The target is the flagellar protein FliT from Yersinia enterocolitica serotype O:8 / biotype 1B.

Target sequence: MERHQHLLSEYQQILTLSEQMLVLATEGNWDALVDLEMTYLKAVESTANITISSCSSLMLQDLLREKLRAILDNEIEIKRLLQLRLDRLSDLVGQSTKQQAVNNTYGQFPDHALLLGETQ

Starting minibinder: PNELYEELKAEGGLSPEEQLAVIEAEPRTIKALQEARRRKRELLRIWIIDLGGDPEEQAELLAMTQ

Predicted complex (target, then binder):
Amino acid sequence: MERHQHLLSEYQQILTLSEQMLVLATEGNWDALVDLEMTYLKAVESTANITISSCSSLMLQDLLREKLRAILDNEIEIKRLLQLRLDRLSDLVGQSTKQQAVNNTYGQFPDHALLLGETQ
Amino acid sequence: PNELYEELKAEGGLSPEEQLAVIEAEPRTIKALQEARRRKRELLRIWIIDLGGDPEEQAELLAMTQ
């Protein structure tokens, strides 16, 4: 039926987007991931507006469930990669804060003293 | 220690000023991604519930949305 093929096609589109997002996350291309996430969210919202109650076939339900599982596998890995990057950046920020504390002691010159309250 | 700075530098070939900009801006990008993806996971949970099926399979899929 055309509605069943449309629903399968929508789920496949979302799976394909999730695979592309996993590639971007693996590459660390976070700006491209933001752009693709917006497309992905719109696709998920659009598919959610399609009535699932029209899904009366047990075979169709099994096919959709398999696509959902694949999407969720990708979601788990993307989530892991995002948190891993955030943790690494937090470590780097901690190093930068320590460096600034050292610089504020003796490393600042008059050009930086024009910032409010800095006199070194 | 300095291993994190060298890792960032090697990955991007960025100057120290560019690396500092990444350190300051990229966490906001990643946190915005995490929030948008949390919203999407909520929609995916609705799909799982609406699909129905065996309760154990549903519970397995719902656990994957954590």
């Amino acid at each position: 039926m055309e509605r069943h093929q449309h629903l399968l096609s929508e789920y496949q589109q979302i799976l394909t987007l999730s695979e592309q997002m996993l590639v971007l996350a693996t590459e660390g291309n976070w700006d491209a991931l933001v752009d693709l996430e917006m497309t992905y969210l719109k696709a998920v919202e659009s598919t959610a507006n399609i009535t699932i109650s029209s899904c009366s076939s047990l075979m169709l339900q099994d096919l959709l469930r398999e696509k959902l599982r694949a999407i969720l596998d990708n979601e788990i890995e993307i989530k892991r990669l995002l948190q891993l990057r955030l943790d690494r950046l937090s470590d780097l920020v901690g190093q930068s804060t320590k460096q600034q504390a050292v610089n504020n002691t003796y490393g600042q010159f008059p050009d930086h003293a024009l910032l409010l309250g800095e006199t070194q | 220690p300095n291993e994190l700075y060298e890792e960032l530098k090697a990955e991007g070939g960025l100057s120290p000023e560019e690396q500092l900009a990444v350190i300051e801006a990229e966490p906001r990008t990643i946190k915005a991604l995490q929030e948008a993806r949390r919203r999407k996971r909520e929609l995916l949970r609705i799909w799982i519930i609406d699909l129905g099926g065996d309760p154990e399979e549903q519970a397995e899929l719902l656990a994957m949305t954590q």

All structures and effects on binding here are predictions, based on how a model scored each interface rather than on measurement.

## Design 1: K31R/R37G/K40A

K31R/R37G/K40A improved predicted binding over the start and became the reference. Binder R37 and K40 both lost salt bridges to target E37 and E75. G37 made a backbone hydrogen bond to target E37, while A40 stayed against target Y40 and R31 against target L86. Nearby, binder A36 reached target E37, and binder R39 gained contact with L41 and a salt bridge to E45. Removing long side chains may have let the helix settle differently, but no single mutation can be credited.

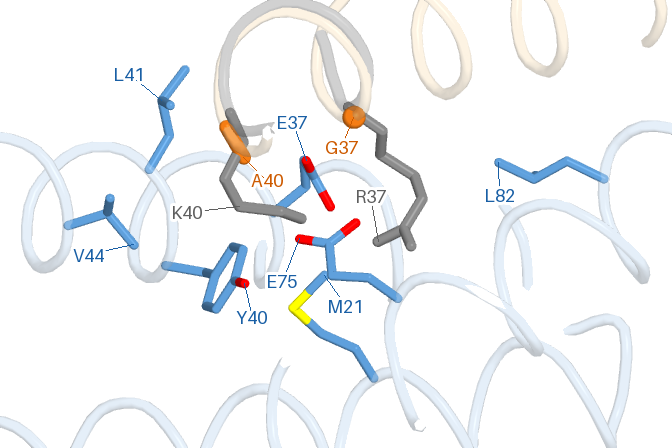
R37G/K40A near target E37, Y40 and E75, with old side chains gray, new ones orange and target residues blue. These views use one predicted model apiece and draw its polar contacts as dashes; only those that persist from model to model count as bonds in the text.

## Design 2: E26N/W47F/L51Q

E26N/W47F/L51Q was slightly inferior by the score and was not kept. N26 lost the glutamate's contacts with target W30 and L89 and its salt bridge to R85. F47 retained the tryptophan's partners except target V44. Q51 hydrogen-bonded to target R65 but left Q61 and L64. Any of these losses could have contributed.

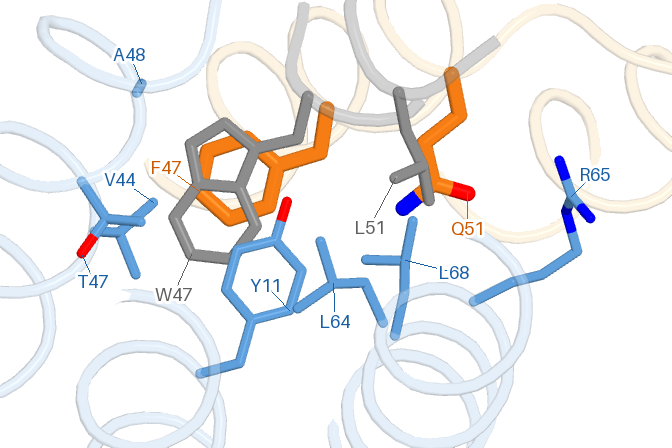
W47F/L51Q beside target Y11, V44, L64 and R65.

## Design 3: L51D

L51D reduced predicted binding, so the reference stood. Leucine had rested against target Q61, L64 and R65, whereas aspartate only grazed L7, Y11, I52 and L64. A short, charged side chain is probably ill suited to this largely nonpolar patch.

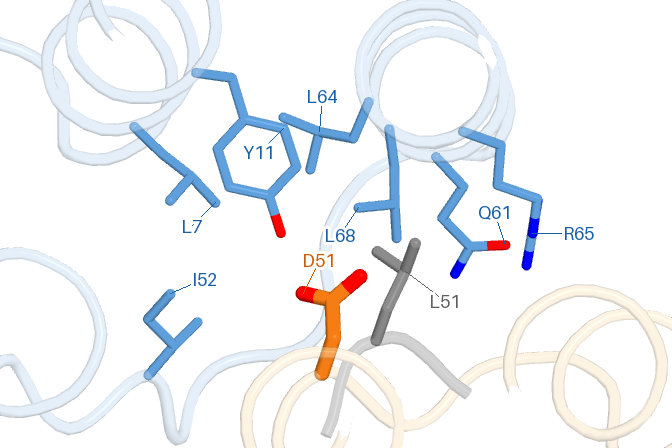
L51D among target I52, Q61, L64 and R65.

## Design 4: P1L/N2Y

P1L/N2Y left predicted binding essentially unchanged and was not adopted. Proline had brushed target Q95, and L1 instead formed a hydrogen bond with target L92 through their backbones, which requires no particular side chain. Binder position 2 had no lasting partner before or after.

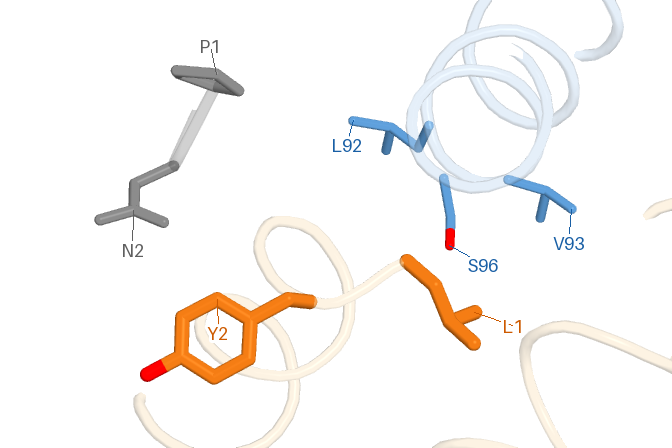
P1L/N2Y near target L92, V93 and S96, with the old binder overlaid on the new pose.

## Design 5: Q34M/A36T

Q34M/A36T was predicted to be tolerated, without displacing the reference. Methionine preserved contact with target L82 but gave up the hydrogen bond to Q83. Threonine added target L41 to alanine's contact with E37. The effects may have cancelled, or both may have been small.

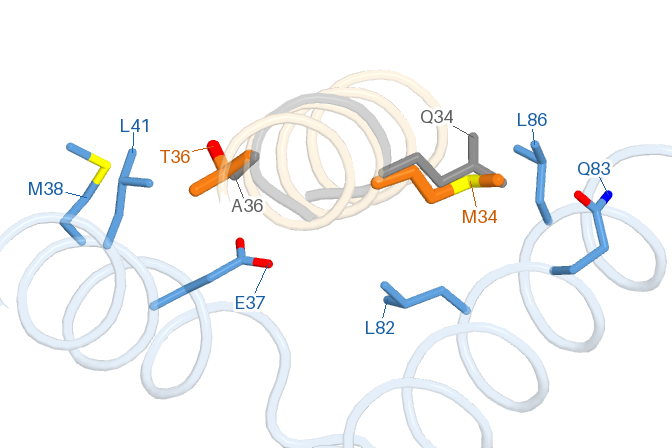
Q34M/A36T with target E37, L41, L82 and Q83.

## Design 6: D50L

D50L was about level with the reference by the score and was set aside. Both side chains lay against target I52, so offering that residue a hydrophobic partner brought no evident benefit.

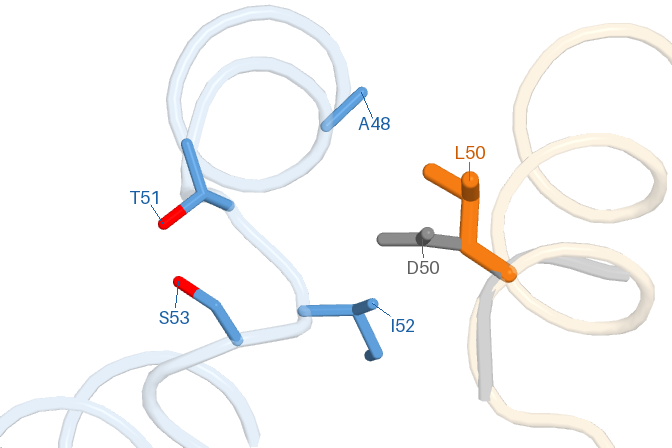
D50L beside target I52 and S53.

## Design 7: N2A

With N2A, predicted binding was effectively unchanged, and the reference stayed. Neither asparagine nor alanine engaged the target consistently, suggesting that this loop position contributed little.

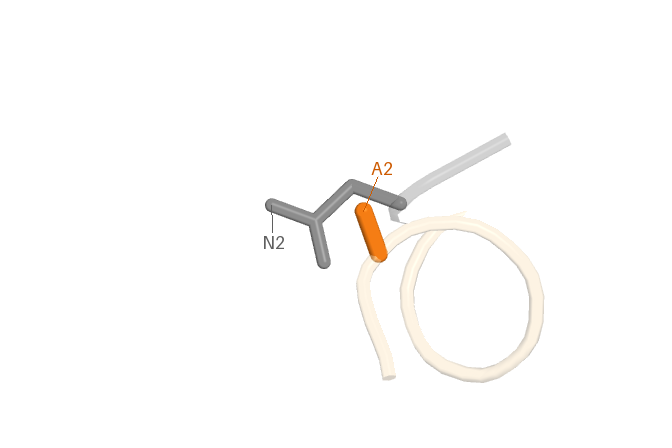
N2A, with the old binder overlaid on the new pose and no target residue near enough to draw.

## Design 8: W47M

W47M gave a better predicted binder and became the reference. Tryptophan had contacted target Y11, I14, V44, T47, A48 and L68, of which methionine retained Y11, T47 and A48. Binder D50 also gained a hydrogen bond to the backbone of target I52. A flexible nonpolar chain may fit here more easily than a rigid indole, although the contacts alone do not explain the gain.

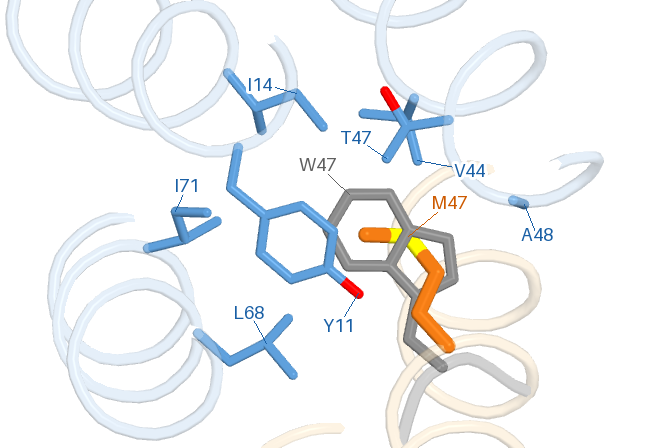
W47M among target Y11, I14, T47, A48 and L68.

## Design 9: I30V

I30V was expected neither to help nor to hurt and was not retained. The shorter valine lost target W30 and R85 but still met L82 and L86, which may have supplied enough hydrophobic contact.

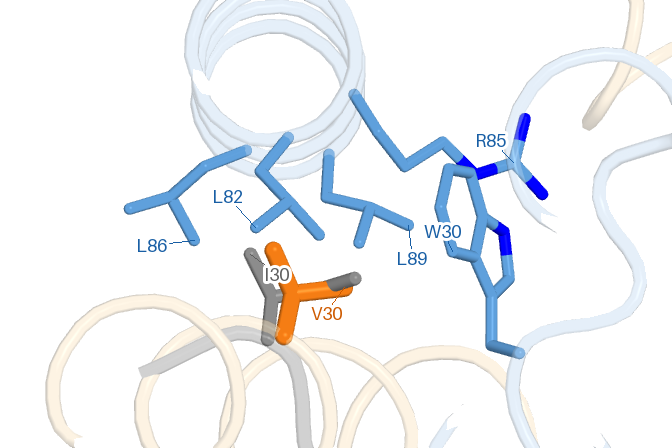
I30V with target W30, L82, R85 and L86.

## Design 10: P16Q/A36I

P16Q/A36I roughly matched the reference by the score and was not carried forward. Binder position 16 had no stable target contact in either form. I36 extended alanine's contact with target E37 to M38 and L41, with no apparent return.

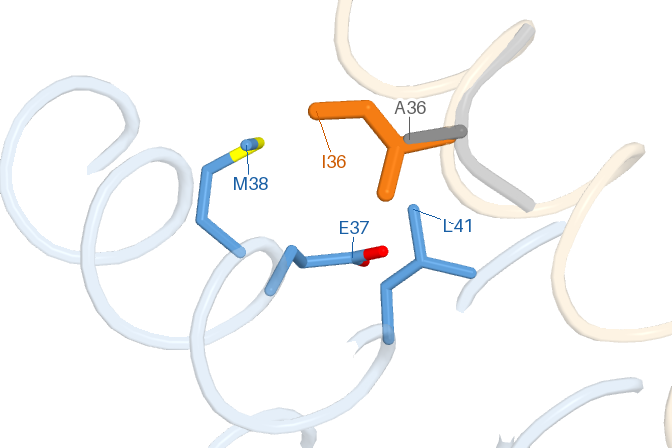
A36I beside target E37, M38 and L41.

## Design 11: E26M

E26M was predicted to be tolerated, leaving the reference in place. Methionine stayed against target L89 but lost W30 and the salt bridge to R85. That bridge seemed dispensable, though a new one from binder E3 to target R85 may have compensated.

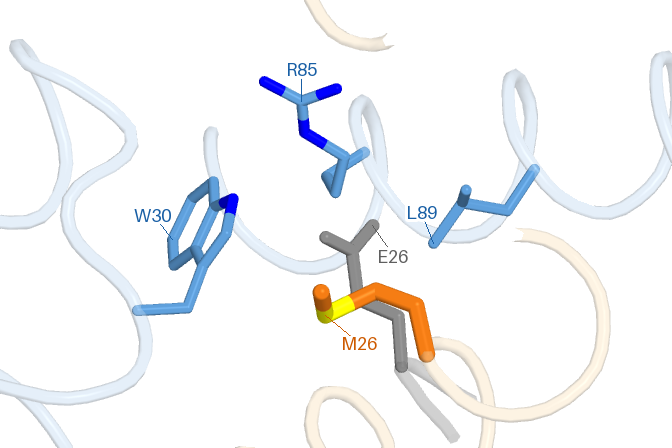
E26M near target W30, R85 and L89.

## Design 12: A40F

Predicted binding was about the same with A40F, and alanine was kept. Alanine had touched only target Y40, while the ring also reached L41, V44, I71 and E75. Binder A36, R39 and L44 each lost contact with a partner, perhaps offsetting this. Small size was evidently not required here.

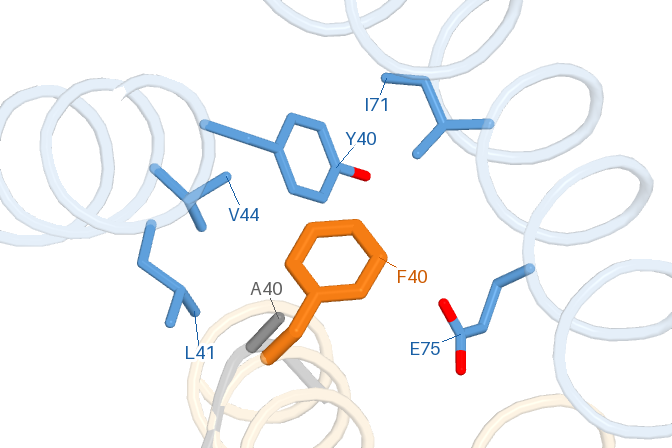
A40F among target Y40, L41, V44, I71 and E75.

## Design 13: M64F

M64F was a poorer predicted binder and was dropped. From the binder's second helix, methionine had spanned target R69, L72, D73 and I76, whereas phenylalanine held only L72 and I76. The ring probably followed this surface less well than a flexible chain.

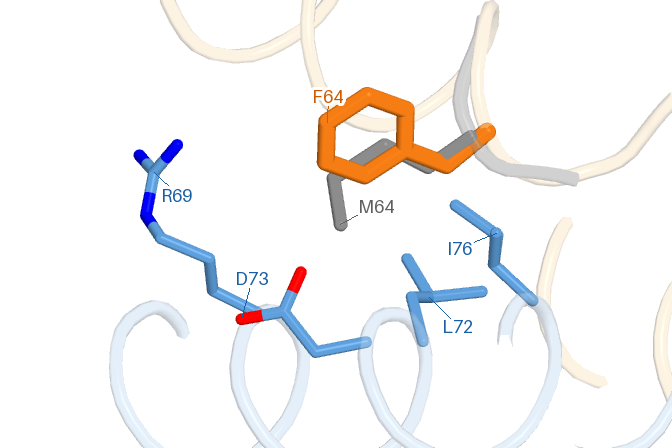
M64F beside target R69, L72, D73 and I76.

## Design 14: L33W

L33W was predicted to be severely damaging and was rejected. The binder's leucine had nestled against target W30, L33, V34 and L82. Tryptophan lost V34 but added target I78 and a hydrogen bond to E37. Meanwhile, binder E26 and I30 separated from target W30, and binder P27 from target L89. The bulky ring may have wedged the neighbouring helix turns away.

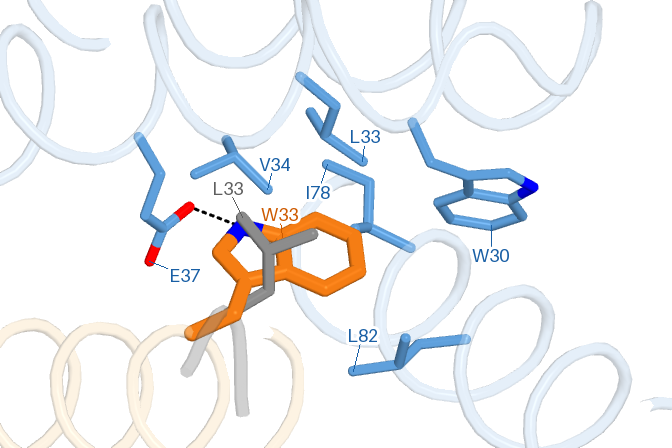
Binder L33W among target W30, L33, V34, E37, I78 and L82.

## Design 15: N2H/I23S

N2H/I23S made no clear difference by the score, so the reference remained. Histidine lost asparagine's faint contact with target D31. Serine sat against target V93, which isoleucine had only skimmed, but this brought no net advantage.

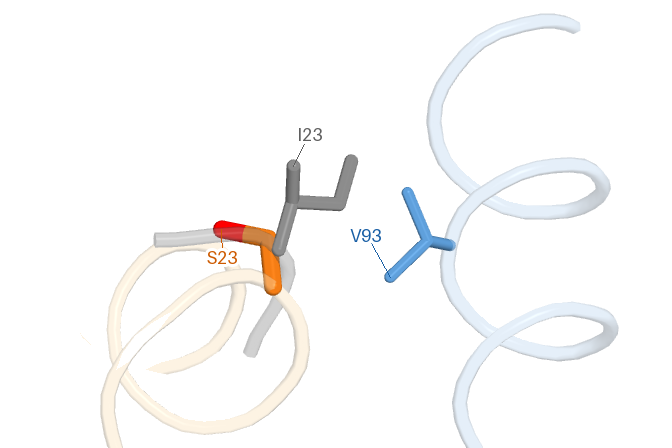
I23S near target V93, with the old binder overlaid on the new pose.

## Design 16: Q19R/P27A

Q19R/P27A was superior by the score and became the reference. Glutamine had lacked a regular partner, but the longer arginine hydrogen-bonded to target S96 and the backbone of L92. A27 loosened proline's contact with target L89, while binder I23 settled against target L92 and V93. Both the new bonds and the removal of a helix-distorting proline could have helped, and their effects were not separated.

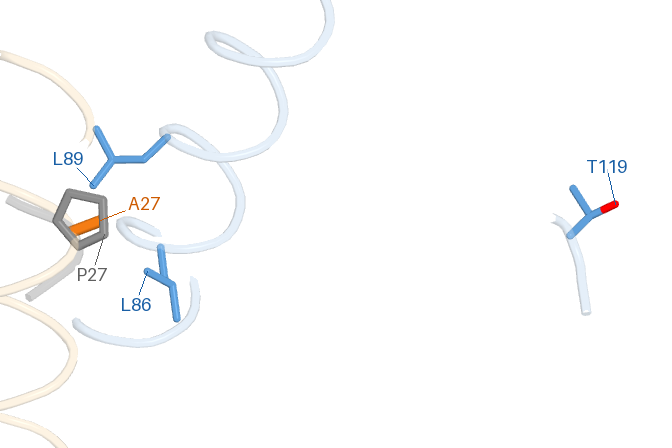
P27A near target L86 and L89.

## The resulting design

Design 16 was the best overall, a far better predicted binder than the start, with a confidently modelled interface. It carried Q19R/P27A/K31R/R37G/K40A/W47M.

Final sequence: PNELYEELKAEGGLSPEERLAVIEAEARTIRALQEAGRRARELLRIMIIDLGGDPEEQAELLAMTQ

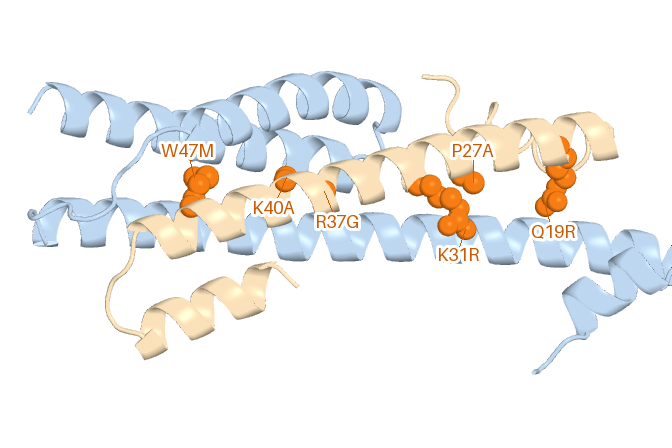
The final complex, with the target pale blue, the binder pale orange and side chains that differ from the start as orange spheres.

## What the predictions favor

The predictions favored medium-sized nonpolar side chains at the main anchors: binder L33 against target W30, V34 and L82; M47 against target Y11, T47 and A48; L51 against target L64; and M64 along target R69 to I76. Binder position 30 accepted isoleucine or valine. Binder L43, L44 and L61 added packing, and E57 and E60 paired with target R65 and R69, but none of these was varied.

Binder R19 with A27 was favored as a pair, and R31, G37 and A40 as a group, although position 40 also accepted phenylalanine. Mutations at binder positions 1, 2, 36 and 50 offered little.

The predictions argued most strongly against tryptophan at binder position 33, and also against aspartate at 51 and phenylalanine at 64. Extra contacts from a larger side chain were a poor guide to predicted binding, especially when neighbouring residues lost theirs.